The target is the COX assembly mitochondrial protein from Triticeae, or possibly one domain of it.

Target sequence: MHPHLTLHRHPMCAEIIEEFQKCHVDHPIKKFFGECTDLKIKLDRCFRQEKAVKRKANFEESKKFKERLQAYKKEMAEKENES

Starting nanobody, numbered sequentially: QVQLVESGGGLVQAGGSLRLSCAVSGRIFRVFGLGWFRQAPGKEREFVATITAATGRTLYADSVKGRFTISRDTAKNMVFLQMNSLKIEDTALYYCAVEAIVYLNDYGDAEVGEYWGQGTQVTVSS

The two are predicted to dock like this:
Amino acid sequence: MHPHLTLHRHPMCAEIIEEFQKCHVDHPIKKFFGECTDLKIKLDRCFRQEKAVKRKANFEESKKFKERLQAYKKEMAEKENES
Amino acid sequence: QVQLVESGGGLVQAGGSLRLSCAVSGRIFRVFGLGWFRQAPGKEREFVATITAATGRTLYADSVKGRFTISRDTAKNMVFLQMNSLKIEDTALYYCAVEAIVYLNDYGDAEVGEYWGQGTQVTVSS
């Protein structure tokens, strides 16, 4: 059984995915897979951009977590000194 | 990764029939097209048949039109090639291929590519 594939996991690239699918329907390939090359290139770029956005978001969340941890450690050290 | 495994090849007399099967497995997000290609000794690989995943639209090489039929079982993730009225000229290594978006990891990173099987030999004797 083939896993269900949804556009929910790639909302940033959903339009390009649908355009690429439509191009395959509209341009039957006589010789090889390779019709629709411009859309394939756009899709490759989109997946690379999606990955970069996710990495930036992960970096910012990691940075916020480290800042909160440092603040917590400082607060605990100050409480220990006061007692 | 994506894997394609062909089966159903063998030795058959001219005028006979064979049915090739291709099982497609792996982390696939979207299949766009599936096809069969062949390569005879000393010749370049050539297109045989293709089927679009979205609509089931088919296209055939002129040399096989009317004799070969491509079909797909979406539930089993398989593609087939029914080969009738086989000729000696049909002797070749037959490859299954797919163009798809696949997952690279569990975090949803994806790529688009063309993926090929290792081939199944079809030999037509007189």

All structures and binding outcomes were computed, and none was measured.

Predicted binding deteriorated after the nanobody changes Ile28→Asp/Arg30→Leu, both in CDR1, and no reliable pose emerged. Ile28 had only grazed target Leu5, whereas Arg30 had formed a salt bridge with target Glu18 and a hydrogen bond to Gln21. Leucine can make neither, a plausible but unisolated cause. The starting design remained the reference, the best so far.

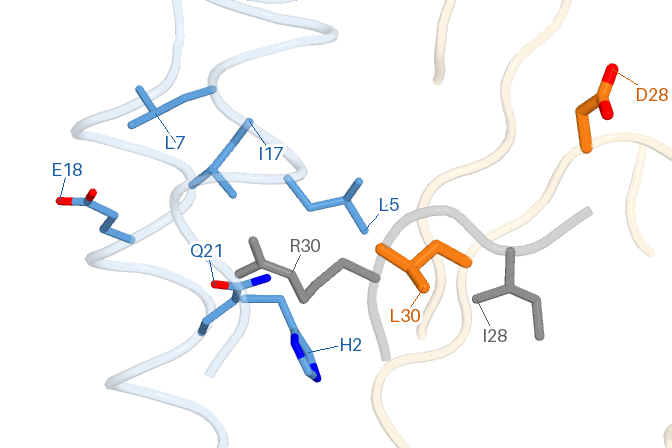
Ile28→Asp/Arg30→Leu near target Leu5, Glu18 and Gln21, with old side chains gray, new ones orange and target residues blue. These views use one predicted model apiece and draw its polar contacts as dashes; the discussion ignores those that don't recur across predictions.

Ala54→Leu, in CDR2, left predicted binding about as it was. The longer side chain kept alanine's contact with target Gln21 and reached Val25, while binder Phe29 lost target Thr6 and binder Ala97 met target Phe32. The change was not retained.

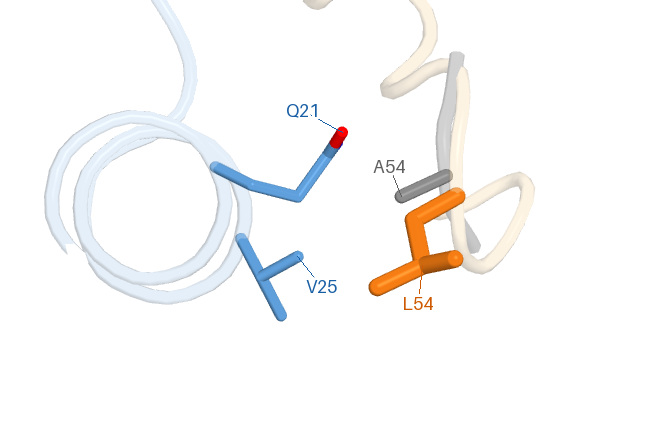
Ala54→Leu beside target Gln21 and Val25.

Applied to the reference, Phe29→Tyr/Phe32→Val in CDR1 disfavored modelled binding, leaving no dependable pose. Binder Phe29 had rested against target Thr6, Leu7 and His10, and binder Phe32 against Ile17, Phe20, Gln21 and His24. Valine may have been too small for that helical surface, although the changes were not separated.

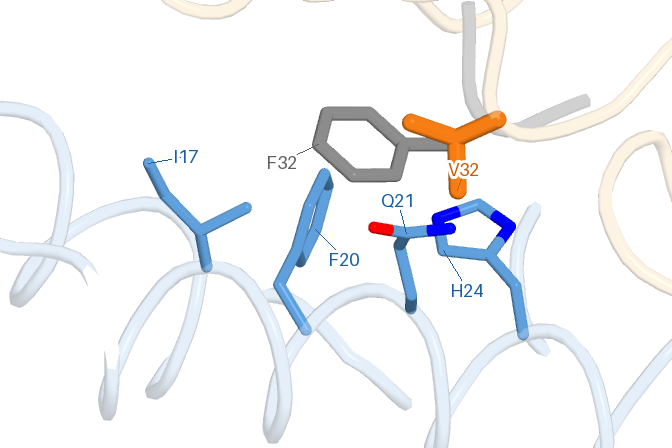
Phe32→Val beside target Ile17, Phe20, Gln21 and His24.

The CDR2 change Leu59→Phe greatly helped predicted binding. Leucine had touched target Pro28, Ile29 and Lys30; phenylalanine kept only Pro28 and Ile29, and binder Arg57 lost its hydrogen bond to the target's Val25 backbone. The shorter set of contacts did not explain the gain, but a flat ring may fit this nonpolar loop better. This design became the reference.

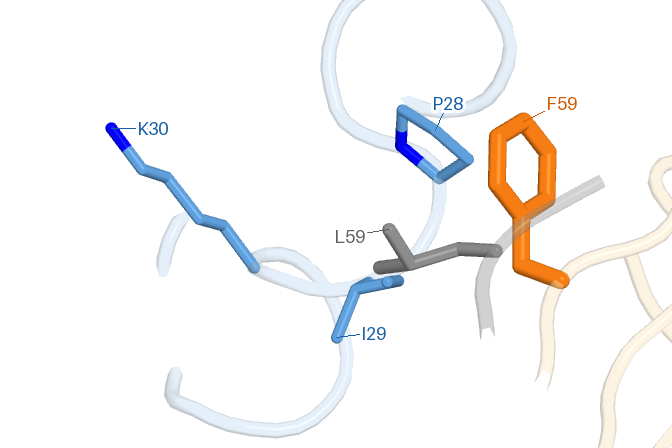
Leu59→Phe beside target Pro28, Ile29 and Lys30.

Modelled binding fell sharply after Phe32→Glu. Glutamate still touched target Phe20, Gln21 and His24 but missed Ile17. Binder Arg30 also lost its bond to Gln21, and Phe29 its contact with target His10. A carboxylate, costly to strip of water, was probably a poor substitute for a ring on this partly nonpolar surface.

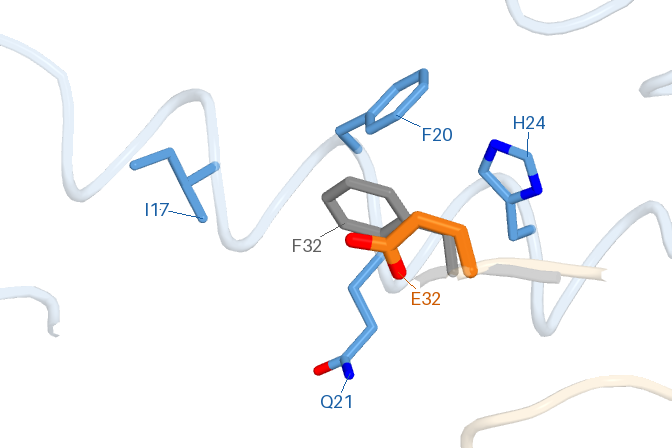
Phe32→Glu beside target Ile17, Phe20, Gln21 and His24.

Tyr103→Lys/Gly113→Leu, in CDR3, weakened predicted binding severely, and no credible pose remained. Tyr103 had lain at the edge of target Arg9 and His10, and Gly113 had brushed Lys40. Lysine might have been repelled by Arg9, or leucine might have strained a backbone suited to glycine.

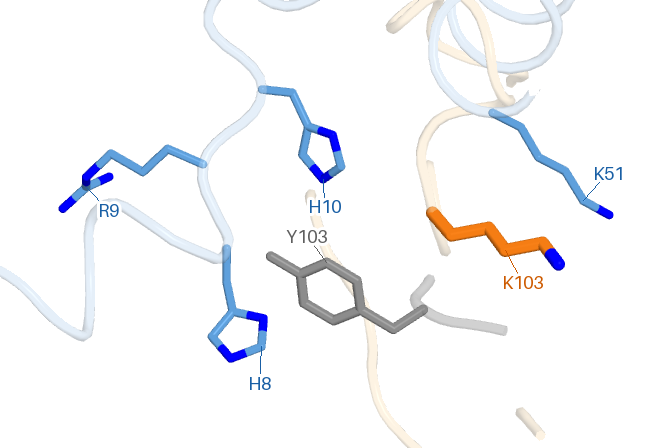
Tyr103→Lys, laid onto the earlier design's pose, near target His8, Arg9, His10 and Lys51.

Made in the reference, Phe32→Leu/Tyr103→Trp strongly disfavored computed binding and gave no trustworthy pose. Leucine preserved hydrophobicity but removed the ring lying against target Phe20 and His24, while tryptophan added bulk near Arg9 and His10. Either could have been responsible.

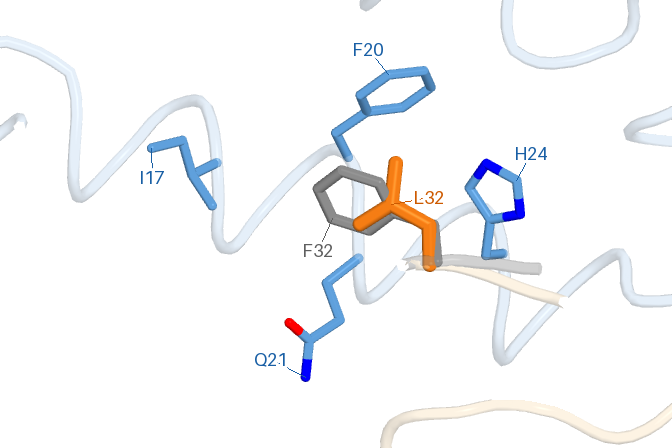
Phe32→Leu beside target Ile17, Phe20, Gln21 and His24.

The Phe32→Ile/Val112→Ile pair hurt predicted binding badly. Ile32 held target Phe20 and His24 but lost Ile17 and Gln21. In CDR3, Ile112 kept target Phe20 and Lys40 but, despite being larger than valine, lost Leu43 and Asp44. A salt bridge from binder Glu114 to Lys40 did not compensate.

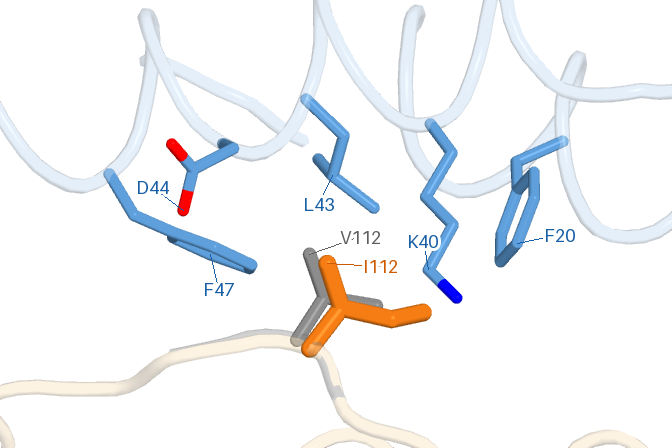
Val112→Ile beside target Phe20, Lys40, Leu43, Asp44 and Phe47.

Computed binding also deteriorated steeply after Phe32→Ile alone, so this change sufficed for a large loss. Isoleucine touched target Phe20, Gln21 and His24 but not Ile17; binder Arg30 lost its bond to Gln21, and Val112 left target Asp44. Hydrophobicity was apparently not enough without the ring's size and shape.

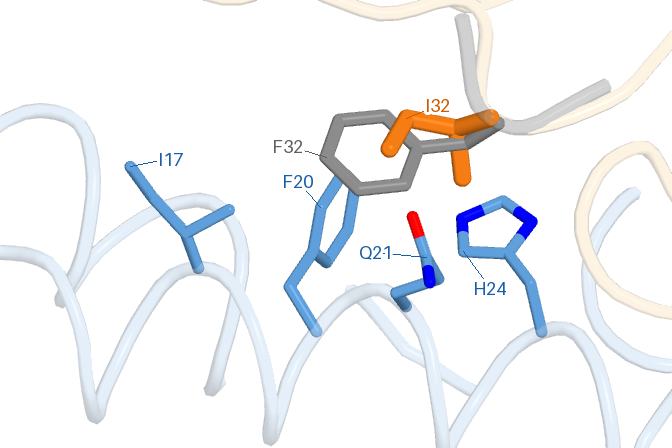
Phe32→Ile beside target Ile17, Phe20, Gln21 and His24.

Ala54→Leu, now alongside Phe59, weakened predicted binding. Leucine again added target Val25 to the Gln21 contact, and binder Glu114 paired with target Lys40. These contacts did not account for the decline. A change that was neutral in one background could thus be unfavorable in another.

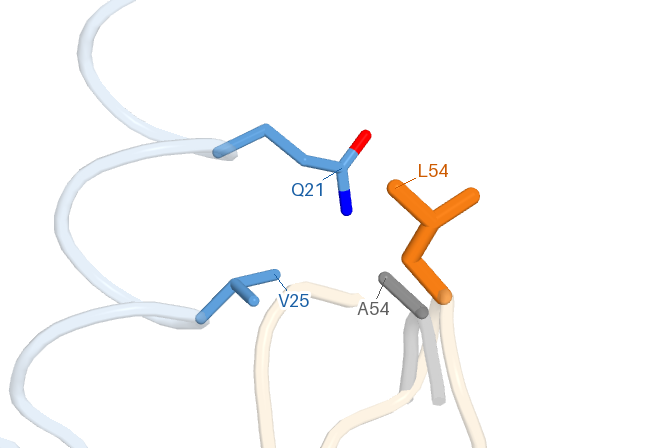
Ala54→Leu next to target Gln21 and Val25.

Introduced into the reference, Phe32→Ala/Tyr103→Phe heavily disfavored modelled binding, with no reliable pose. Position 103, near target Arg9 and His10, lost only a hydroxyl, whereas position 32 lost the whole ring that had covered target Ile17, Phe20, Gln21 and His24. The earlier single changes made alanine the likelier cause.

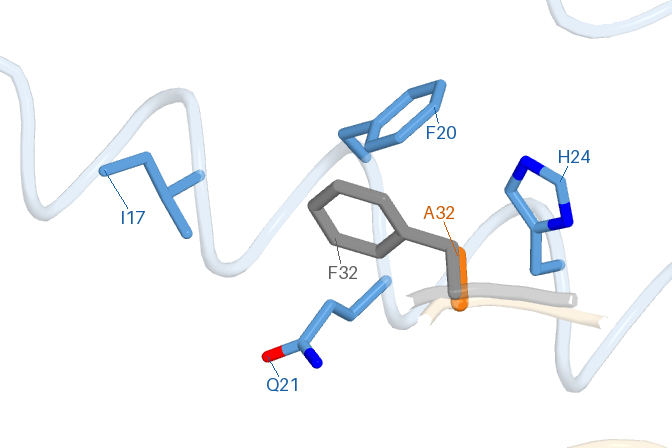
Phe32→Ala beside target Ile17, Phe20, Gln21 and His24.

The CDR3 changes Asp109→Glu/Gly113→Pro did great harm to predicted binding, and the pose became uncertain. Asp109 had leaned on target Lys51 and formed a salt bridge with Lys54. Glutamate kept the charge but extended its reach, while proline restricted the backbone near target Lys40. Either might have displaced the loop.

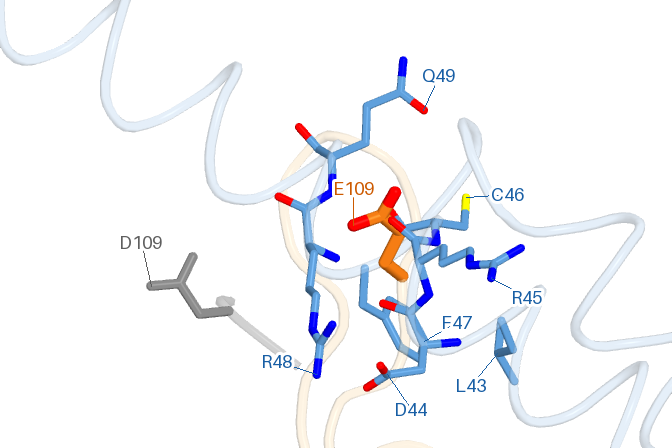
Asp109→Glu, laid onto the earlier design's pose, with target residues Leu43 through Gln49.

Predicted binding declined after Val112→Phe. The ring kept target Phe20, Lys40 and Leu43 and exchanged Asp44 for Phe47, but the pose shifted. Binder Glu114 paired with Lys40, while Thr52 lost target Val25, Glu99 lost its packing on His24, and Tyr107 lost its backbone bond to Lys54. Accommodating the extra bulk seemed to cost contacts elsewhere.

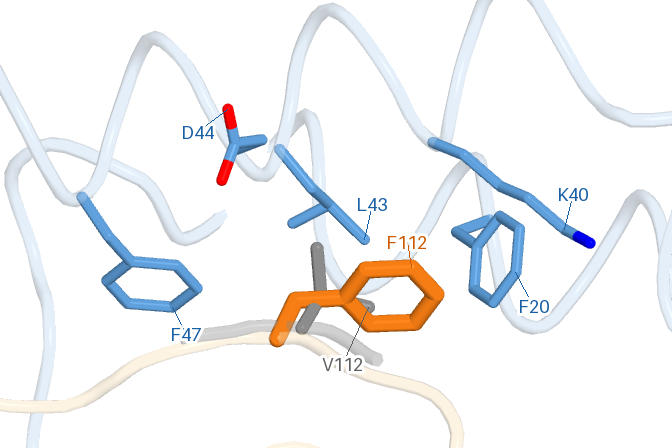
Val112→Phe beside target Phe20, Lys40, Leu43, Asp44 and Phe47.

Ile101→Arg, in CDR3, drastically weakened computed binding and left no convincing pose. Isoleucine had nestled against target Ile17, Leu43 and Phe47. This hydrophobic patch presumably offered nothing to offset burying a long, charged side chain.

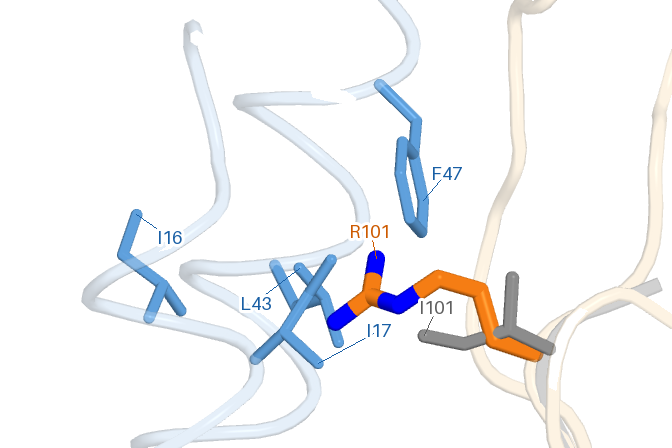
Ile101→Arg, laid onto the earlier design's pose, near target Ile16, Ile17, Leu43 and Phe47.

Applied to the reference, Phe32→Lys/Gly108→Arg strongly disfavored predicted binding, and no pose could be trusted. Lysine removed the ring facing target Phe20 and His24. Arginine put positive charge in CDR3 where glycine's backbone had bonded to target Lys54. Repulsion was plausible, but losing the ring could have sufficed.

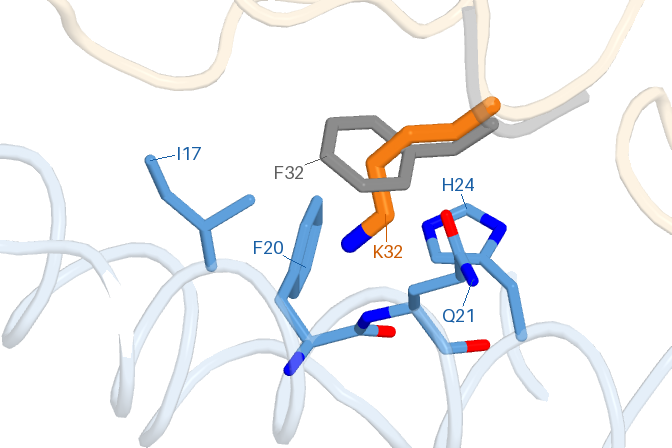
Phe32→Lys, laid onto the earlier design's pose, near target Ile17, Phe20, Gln21 and His24.

The Gly33→Trp/Gly108→Asp pair helped modelled binding. In CDR1, Gly33 had scarcely reached target His24 and Lys31; tryptophan packed against both and against target Phe32. Asp108 kept the backbone bond to target Lys54 and added a salt bridge to Arg9. Binder Glu99 shifted its packing from target His24 to Lys40, Glu114 paired with Lys40, and Val112 left Phe20. Filling space and matching charge could both have contributed, and both changes entered the new reference.

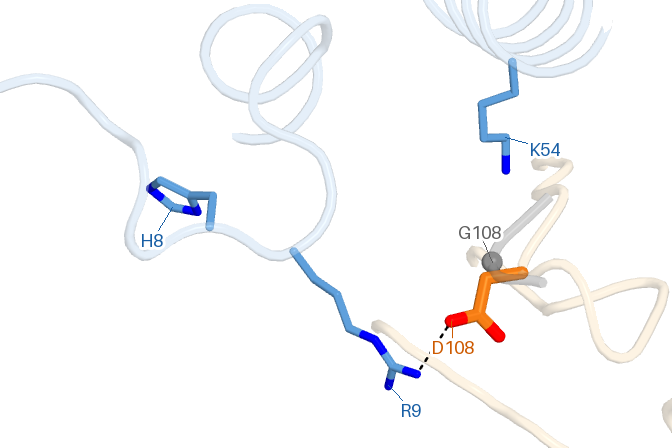
Gly108→Asp near target His8, Arg9 and Lys54.

Predicted binding dropped sharply after Phe59→Ile/Asp108→Lys, with no dependable pose. Isoleucine removed the ring from target Pro28 and Ile29, and lysine reversed the charge paired with Arg9. Both losses were consistent with the earlier gains, but their shares were unknown.

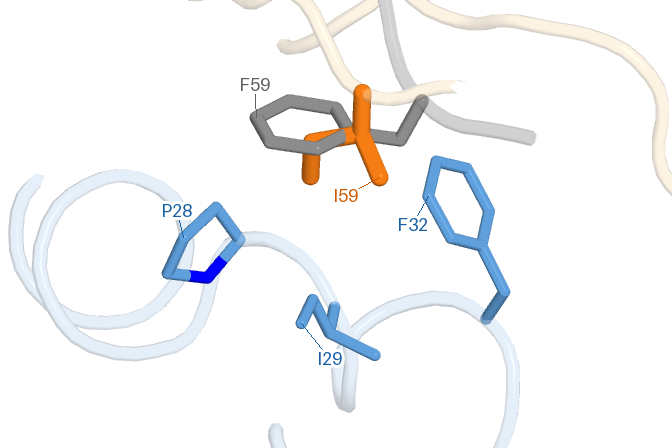
Phe59→Ile beside target Pro28, Ile29 and Phe32.

Phe29→Tyr/Glu114→Thr strengthened computed binding and became the reference. Tyrosine packed against target Arg9 and His10, as phenylalanine had. In CDR3, threonine replaced the salt bridge to target Lys40 with a hydrogen bond. The contacts did not explain the gain or assign it to either change. Tolerance of Tyr29 here did suggest that Val32 had caused their earlier joint loss.

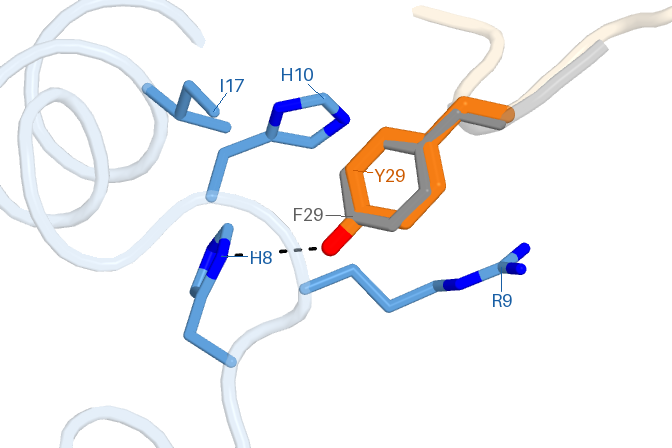
Phe29→Tyr near target His8, Arg9, His10 and Ile17.

Applied to this reference, Tyr107→Trp in CDR3 was predicted to be roughly neutral for binding and was not kept. Both residues bonded to target Lys54 through the backbone, which probably made the choice of ring unimportant.

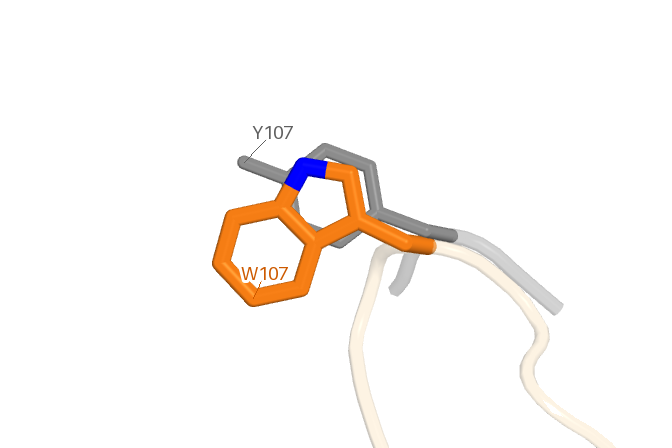
Tyr107→Trp, with no target residue close enough to be drawn.

The best design overall carried Phe29→Tyr/Gly33→Trp/Leu59→Phe/Gly108→Asp/Glu114→Thr. It was predicted to bind far better than the starting nanobody, although its modelled interface was only moderately certain.

Final sequence: QVQLVESGGGLVQAGGSLRLSCAVSGRIYRVFWLGWFRQAPGKEREFVATITAATGRTFYADSVKGRFTISRDTAKNMVFLQMNSLKIEDTALYYCAVEAIVYLNDYDDAEVGTYWGQGTQVTVSS

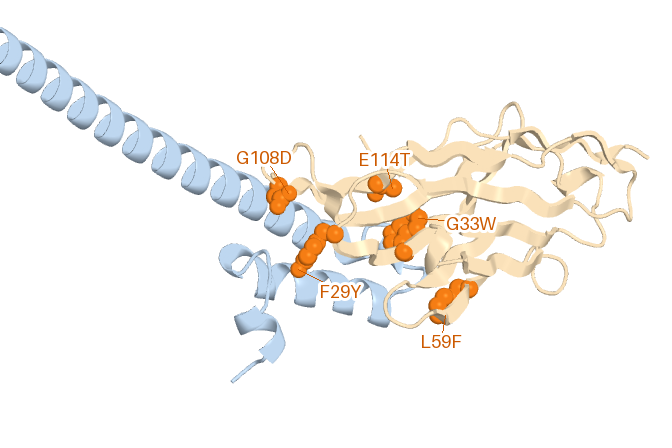
The final complex, with the target pale blue, the binder pale orange and side chains differing from the start as orange spheres.

The predictions favored aromatic rings at binder position 32, against target Phe20, Gln21 and His24, and at 59, against Pro28 and Ile29. They also favored hydrophobic Ile101 against target Ile17, Leu43 and Phe47, with compact residues at binder positions 54 and 112. Trp33, covering target His24, Lys31 and Phe32, was favored jointly with Asp108, and Tyr29 jointly with Thr114.

Around this packing, the preferred design matched the target's charges: binder Arg30 with Glu18, Glu99 with Lys40, Asp108 with Arg9, and Asp109 with Lys54. None of these pairings was tested alone. The predictions argued most clearly against replacing binder Phe32, charging position 101 or enlarging position 112 to a ring. Less certainly, since the evidence came from paired changes, they disfavored positive charge at binder positions 103 and 108 and the loss of Arg30 or Gly113.